A binder for this site must satisfy greasy and charged groups at once. The target, a bacterial cupin type-2 domain-containing protein, presents strands and loops in which hydrophobic and aromatic side chains lie among acids, bases and exposed backbone. Covering that surface displaces water, and any polar group buried without a new partner carries a cost.

The target sequence: MKEAKVSRKVFCTQLKGSQRFLRLLGDSNKVKGLKAGLVTLKPKESMGEHKTENKEEALIILKGSAMAYFGKNHKLKIPENSFVFIPPETLHNIKNCGSKILQYVYVTAQVVFSKSR

The starting binder, a nanobody: QVQLVESGGGLVQAGDSLRLSCAASGRTSDIIYMAWFRQAPGKEREFVAAILVPLDSTYYADSVRGRFTISKDNAKNTVNLRMNSLKSEDTAIYYCAAKTSFTDISSVIRGEKLYWGQGTQVTVSS

The predicted pose of the binder on its target:
Amino acid sequence: MKEAKVSRKVFCTQLKGSQRFLRLLGDSNKVKGLKAGLVTLKPKESMGEHKTENKEEALIILKGSAMAYFGKNHKLKIPENSFVFIPPETLHNIKNCGSKILQYVYVTAQVVFSKSR
Amino acid sequence: QVQLVESGGGLVQAGDSLRLSCAASGRTSDIIYMAWFRQAPGKEREFVAAILVPLDSTYYADSVRGRFTISKDNAKNTVNLRMNSLKSEDTAIYYCAAKTSFTDISSVIRGEKLYWGQGTQVTVSS
Repeated sequence: MKEAKVSRKVFCTQLKGSQRFLRLLGDSNKVKGLKAGLVTLKPKESMGEHKTENKEEALIILKGSAMAYFGKNHKLKIPENSFVFIPPETLHNIKNCGSKILQYVYVTAQVVFSKSR
Repeated sequence: QVQLVESGGGLVQAGDSLRLSCAASGRTSDIIYMAWFRQAPGKEREFVAAILVPLDSTYYADSVRGRFTISKDNAKNTVNLRMNSLKSEDTAIYYCAAKTSFTDISSVIRGEKLYWGQGTQVTVSS
């Protein structure tokens, strides 16, 4: 372990403004692998298709509504004030198909699979 | 309003490893993707790898998958390309690139509306 520990205190950040991306957690040290950010998508924008890999992902929709795509054949409309869980190894894309700004928080955590040996 | 400076290029032997770095400055908080492209003599510039900054999701061209690794250091606003098992066909000028809008990865792969660095030469001799 070569990484110097950076102690983080309890903090609170109000989720204001329309910045395109604001990293909420995970910028300086990722000892536990938790990351979080605030995303703002204009109409027709998307986060981009990506895979959760070895992470679990949660989304919290703060404003507007999202269209979540899981590959080409499955989509789910997610209204404002929703919580979404996305398991590991899940290919997905979050798109703003509405006419208003979509704003959401994502939180990811690495999943550590350990087997008794 | 984003400036990119590559470093780490050089001359290496086939089979060696090499690490490229790209330092971003300016409005770095607007960066959504960081990417590497390369251009071999007489060829078109081609996509190598990208990272979706908010989620750390990575993308690779088939020719480098399994050999190259893209990573970022958010504290330093740098992106790195670790190149293992280098081959002579990896000889090229390597360019760092950045995208400042949310879009599907296909736009990045096509090189659309990217900010570009000046490039760094990688030469792999046999």

Both chains are numbered sequentially, with no antibody numbering scheme. Every structure and binding effect here is computed, and none is measured. Each variant is compared with its parent, the best design up to that point.

At the outset, the binder's CDR2 loop lies against target F21, M47, H50 and Y106, and its D56 pairs with target K35. CDR3 contributes hydrophobic packing through F102 and hydrogen bonds through D104.

The first replacement, S57Y in CDR2, is predicted to be strongly affinity-enhancing. Serine only grazes target H50 and K51, whereas tyrosine packs against target H50, T52 and K55 and hydrogen-bonds to target E57. A broad ring tipped with a hydroxyl plausibly suits this polar patch by covering surface while still offering a polar partner. This variant becomes the parent.

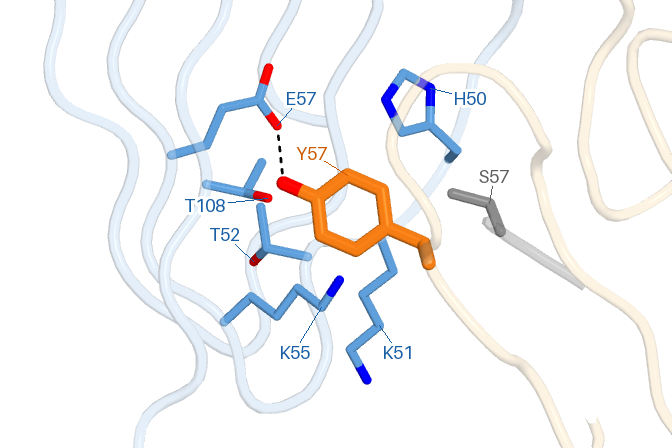
S57Y beside target H50, K51, T52, K55 and E57, with the old side chain in gray, the new one in orange and target residues in blue. The close-ups each come from a single predicted structure, whose polar contacts are dashed; the text goes by what most predictions agree on, which may be fewer bonds.

In this binder, the CDR2 pair L52F and L55P greatly reduces predicted binding. In the parent, L52 rests on target H50, while L55 touches target E57 and Y106 and makes a backbone hydrogen bond to target K55. The variant has no reliable modelled placement. Proline removes a backbone NH and phenylalanine adds bulk, but this pair cannot separate their effects.

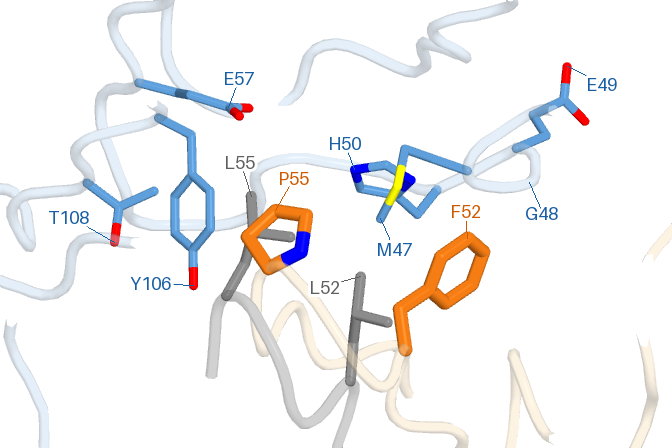
L52F and L55P near target M47, H50, E57 and Y106.

As a result of L52F alone, predicted affinity falls sharply. The ring keeps leucine's contact with target H50 and adds target M47, yet binder D56 loses its packing on target K35, and binder D30 its backbone hydrogen bond to target R20. The extra bulk may disturb how the loops sit. L52F is thus unfavorable even without the proline, and L52 stays.

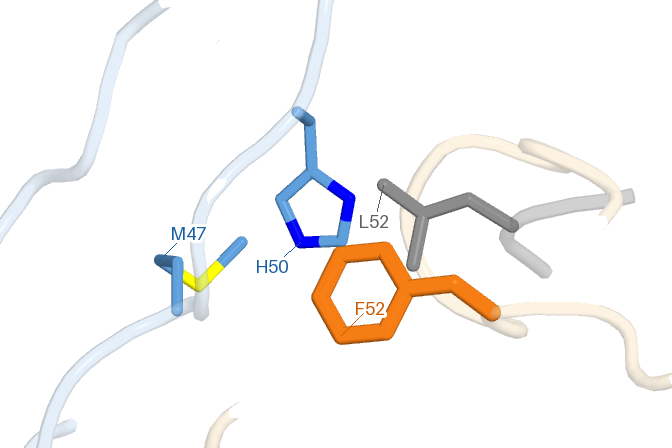
L52F beside target M47 and H50.

Bearing I32L in CDR1 and Y57R in CDR2, the binder is expected to bind much less strongly. The parent's I32 packs on target F21, and its Y57 covers the patch around target H50. The variant cannot be placed with confidence. Arginine could be unwelcome near the target's lysines, though the altered branching at position 32 might also matter.

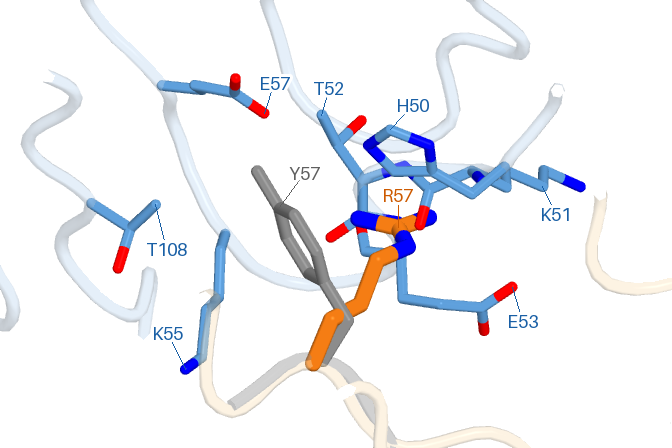
Y57R laid onto the parent's pose, near target H50, K51, T52, K55 and E57.

Y57T is predicted to be strongly affinity-reducing. Threonine makes only glancing contact with target H50, giving up tyrosine's packing and its hydrogen bond to target E57. Nearby binder Y59 also loses contact with target K51 and E53. Serine, threonine and tyrosine all carry a hydroxyl, so the ring's reach and area probably make the difference. Y57 is retained.

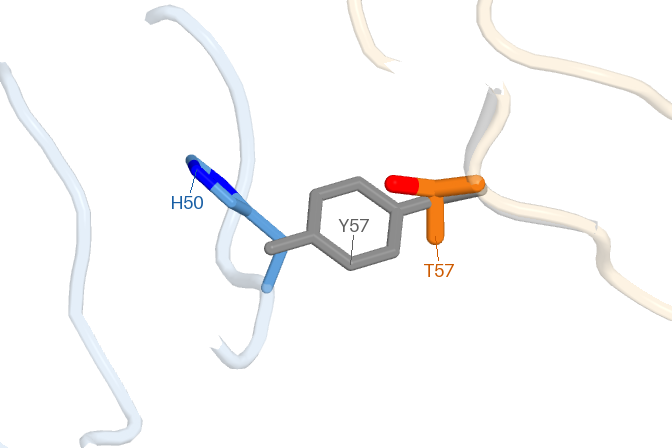
Y57T beside target H50, with the parent laid onto the variant's pose.

In CDR2, P54V greatly weakens predicted binding. Proline packs on target F21 and its backbone hydrogen-bonds to target Y106, while the valine variant yields no dependable pose. Both residues are small and nonpolar, which suggests that proline's restraint on the backbone helps shape this loop.

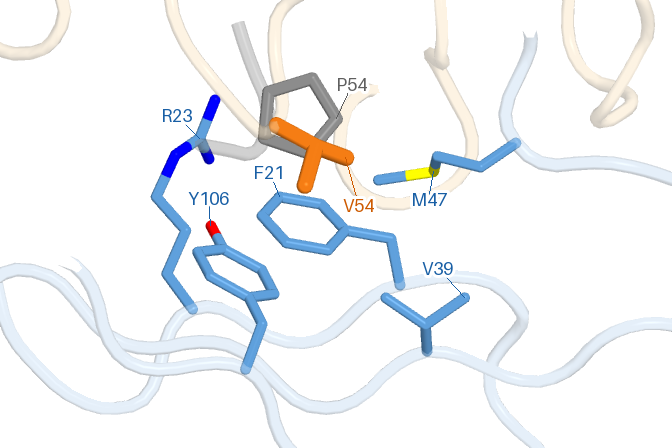
P54V near target F21, R23, M47 and Y106.

With V53Y, also in CDR2, predicted affinity decreases. The backbone of valine hydrogen-bonds to target R23, but tyrosine merely brushes that residue. Binder D56 loses its packing on target K35, and a new salt bridge from framework K72 to target D27 does not compensate. The larger side chain may pull the backbone out of position, and the parent stands.

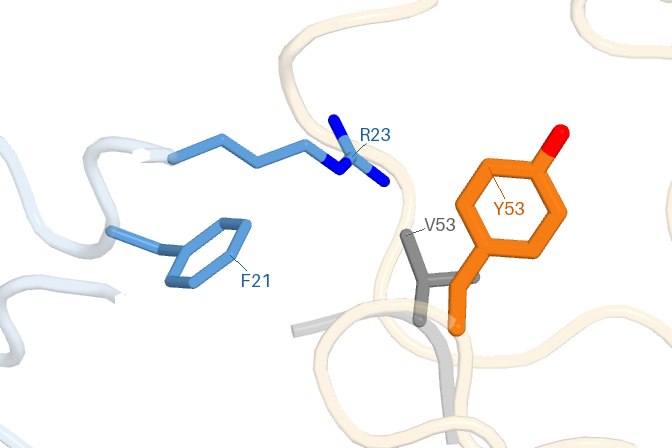
V53Y beside target F21 and R23.

Carrying L52N and T58S in CDR2, the binder is predicted to bind more strongly. Position 52 trades packing on target H50 for a hydrogen bond to the backbone of target M47, while position 58 goes from a faint touch on target E53 to no persistent contact. The pose shifts: binder L55 leaves target K55 and Y106 for M47 and H50, and binder D56 no longer sits close to the like-charged target D27.

Asparagine's compact amide is well suited to exposed backbone, but neither replacement is tested alone, so the credit belongs to the pair. Both enter the new parent.

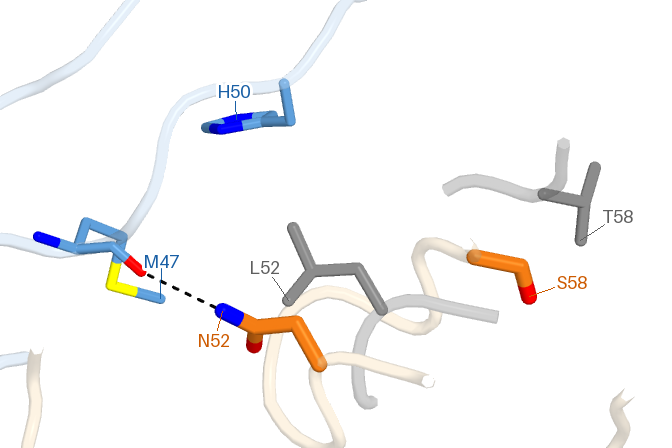
The L52N and T58S variant beside target M47 and H50.

F102S, in CDR3, comes out as strongly affinity-reducing in the prediction. Phenylalanine nestles among target V39, L41 and M47 and also lies against R20 and E45. With serine, no convincing pose emerges. A small polar group presumably leaves this largely hydrophobic surface uncovered.

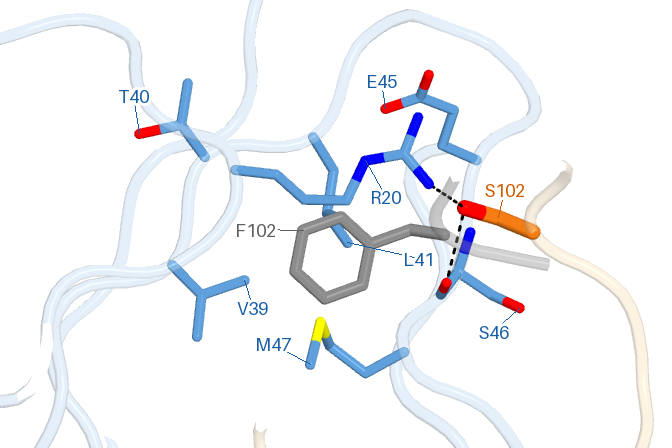
F102S among target R20, V39, L41, E45 and M47.

Together, Y33W in CDR1 and F102I in CDR3 greatly reduce predicted binding. The parent's Y33 only skims target M47 and G48, while its F102 is closely packed, and the variant's placement is again uncertain. Isoleucine keeps hydrophobic character without the flat ring, and tryptophan needs more room than tyrosine. Either could be responsible, and neither is kept.

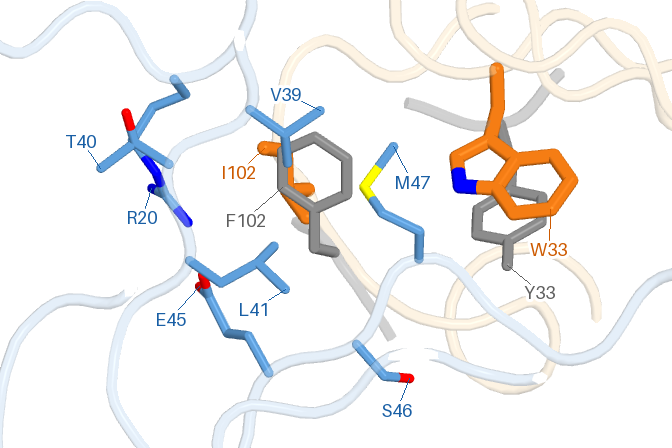
The Y33W and F102I variant near target R20, V39, L41, E45 and M47.

As a result of T103V in CDR3, expected affinity drops steeply. Both residues make the same backbone-to-backbone hydrogen bond with target S46. However, binder D104 loses its salt bridge to target K95, and binder Y57 its packing on target K51, while hydrogen bonds gained elsewhere do not compensate. Valine has nearly threonine's shape, so the hydroxyl may help organize the loop.

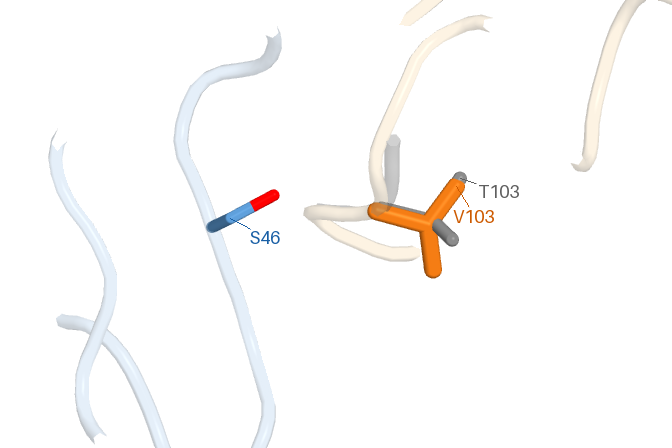
T103V beside target S46.

Bearing Y33M in CDR1, the binder is modelled to bind far less strongly. Tyrosine's light touch on target M47 and G48 gives way to no lasting contact, and framework N74 gains a hydrogen bond to target D27. These small changes do not explain so large a loss. Y33 may support the binder's own loops, and it stays.

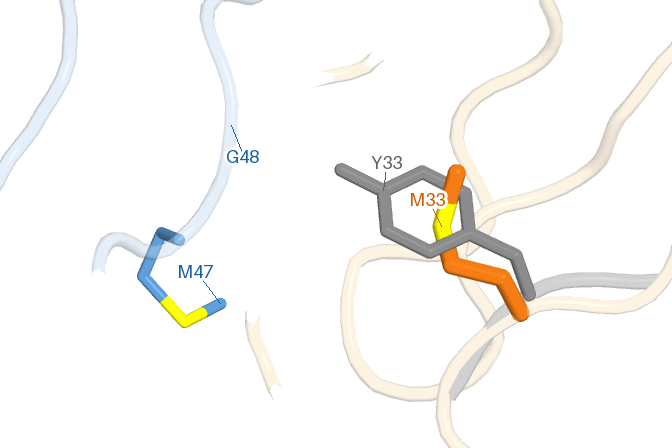
Y33M near target M47 and G48.

The CDR3 replacement D104N is predicted to be affinity-reducing. Aspartate hydrogen-bonds to target S46 and N93 and forms a salt bridge with target K95. Asparagine keeps a backbone hydrogen bond to S46 and finds the backbone of target E49, but loses the other interactions. The two are similar in size, so the negative charge likely matters.

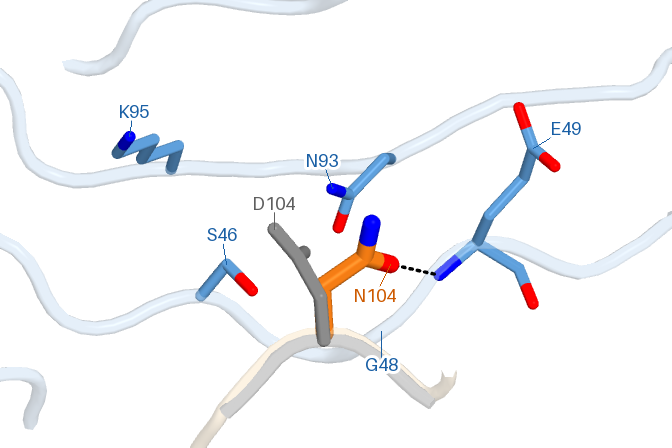
D104N near target S46, E49, N93 and K95.

In this binder, T103H lowers predicted binding. The backbone hydrogen bond to target S46 survives and binder F102 gains contact with target F21, but the salt bridge from binder D104 to target K95 disappears. Both replacements at 103 break that bridge, suggesting that threonine helps position its neighbor. The parent is unchanged.

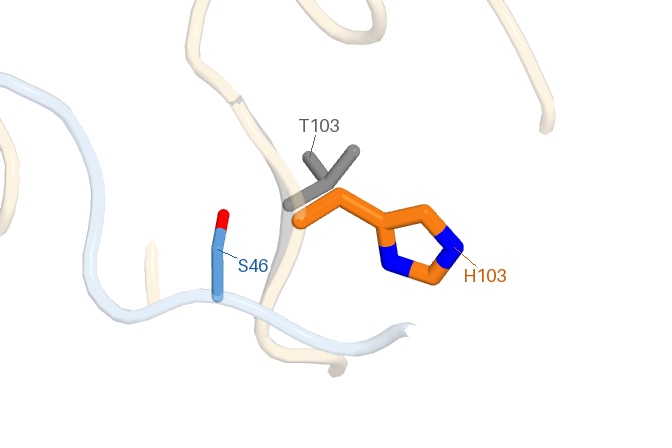
T103H beside target S46.

With L55R in CDR2, predicted affinity increases. Leucine packs on target M47 and H50. Arginine preserves that packing, extends it to target Y106, hydrogen-bonds to H50 and forms a salt bridge with target E57. Its hydrocarbon stem can apparently stand in for leucine while its charged tip reaches polar partners. This variant becomes the parent.

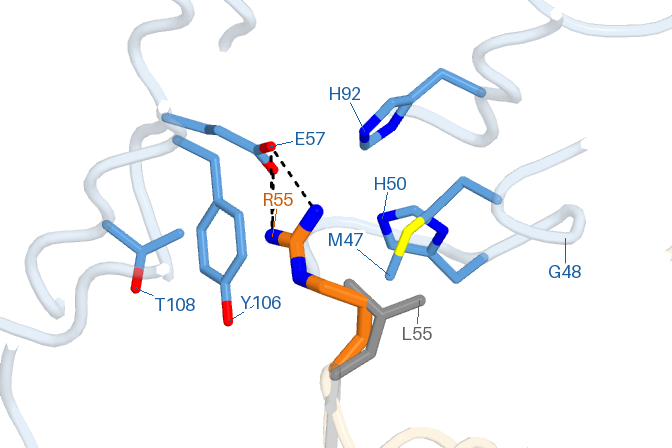
L55R among target M47, H50, E57 and Y106.

Given R55N, the binder is expected to bind less strongly. Asparagine still packs on target M47 and H50 and hydrogen-bonds to H50, but it loses target Y106 and the salt bridge to target E57. Length and positive charge therefore seem to be what arginine adds, and R55 remains.

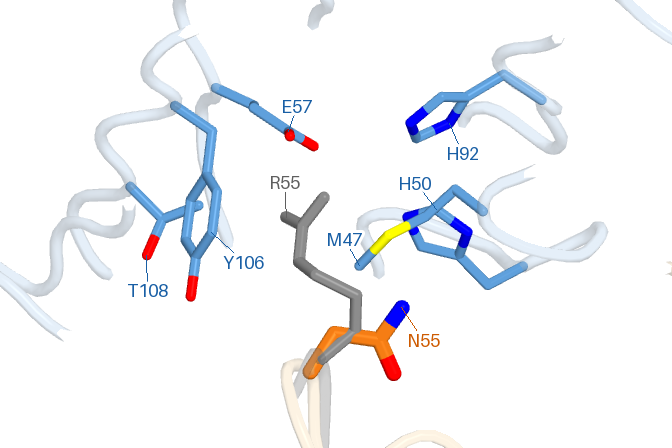
R55N among target M47, H50, E57 and Y106.

The best design overall carries L52N, L55R, S57Y and T58S. It is predicted to bind far better than the starting nanobody, with a confidently modelled interface.

Its sequence: QVQLVESGGGLVQAGDSLRLSCAASGRTSDIIYMAWFRQAPGKEREFVAAINVPRDYSYYADSVRGRFTISKDNAKNTVNLRMNSLKSEDTAIYYCAAKTSFTDISSVIRGEKLYWGQGTQVTVSS

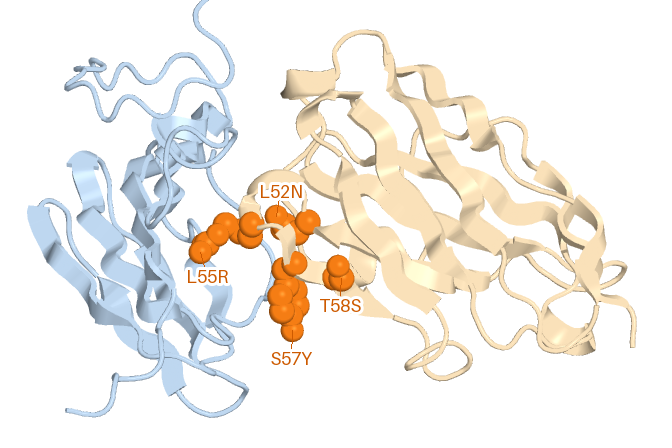
The whole final complex, with the target in pale blue, the binder in pale orange and the side chains that differ from the start as orange spheres.

For this target, the predictions favor an interface carried by CDR2 and CDR3. In CDR2, they favor a large aromatic at 57, which finally rests on target H50, K51 and E53, and a long cationic side chain at 55 that reaches target E57. Proline at 54 packs on target F21 and M47, valine at 53 goes with a backbone bond to target R23, and D56 pairs with target K35. A compact amide at 52, favored together with serine at 58, meets the backbone of target M47.

In CDR3, the predictions favor phenylalanine at 102 against target V39, L41 and M47, threonine at 103, and an acid at 104 facing target N93 and K95. They disfavor aromatic bulk at 52 or 53, small side chains at 57 or 102, and loss of charge at 55 or 104. They also caution against replacing binder Y33, P54 or T103, which may shape the loops in ways their target contacts do not reveal.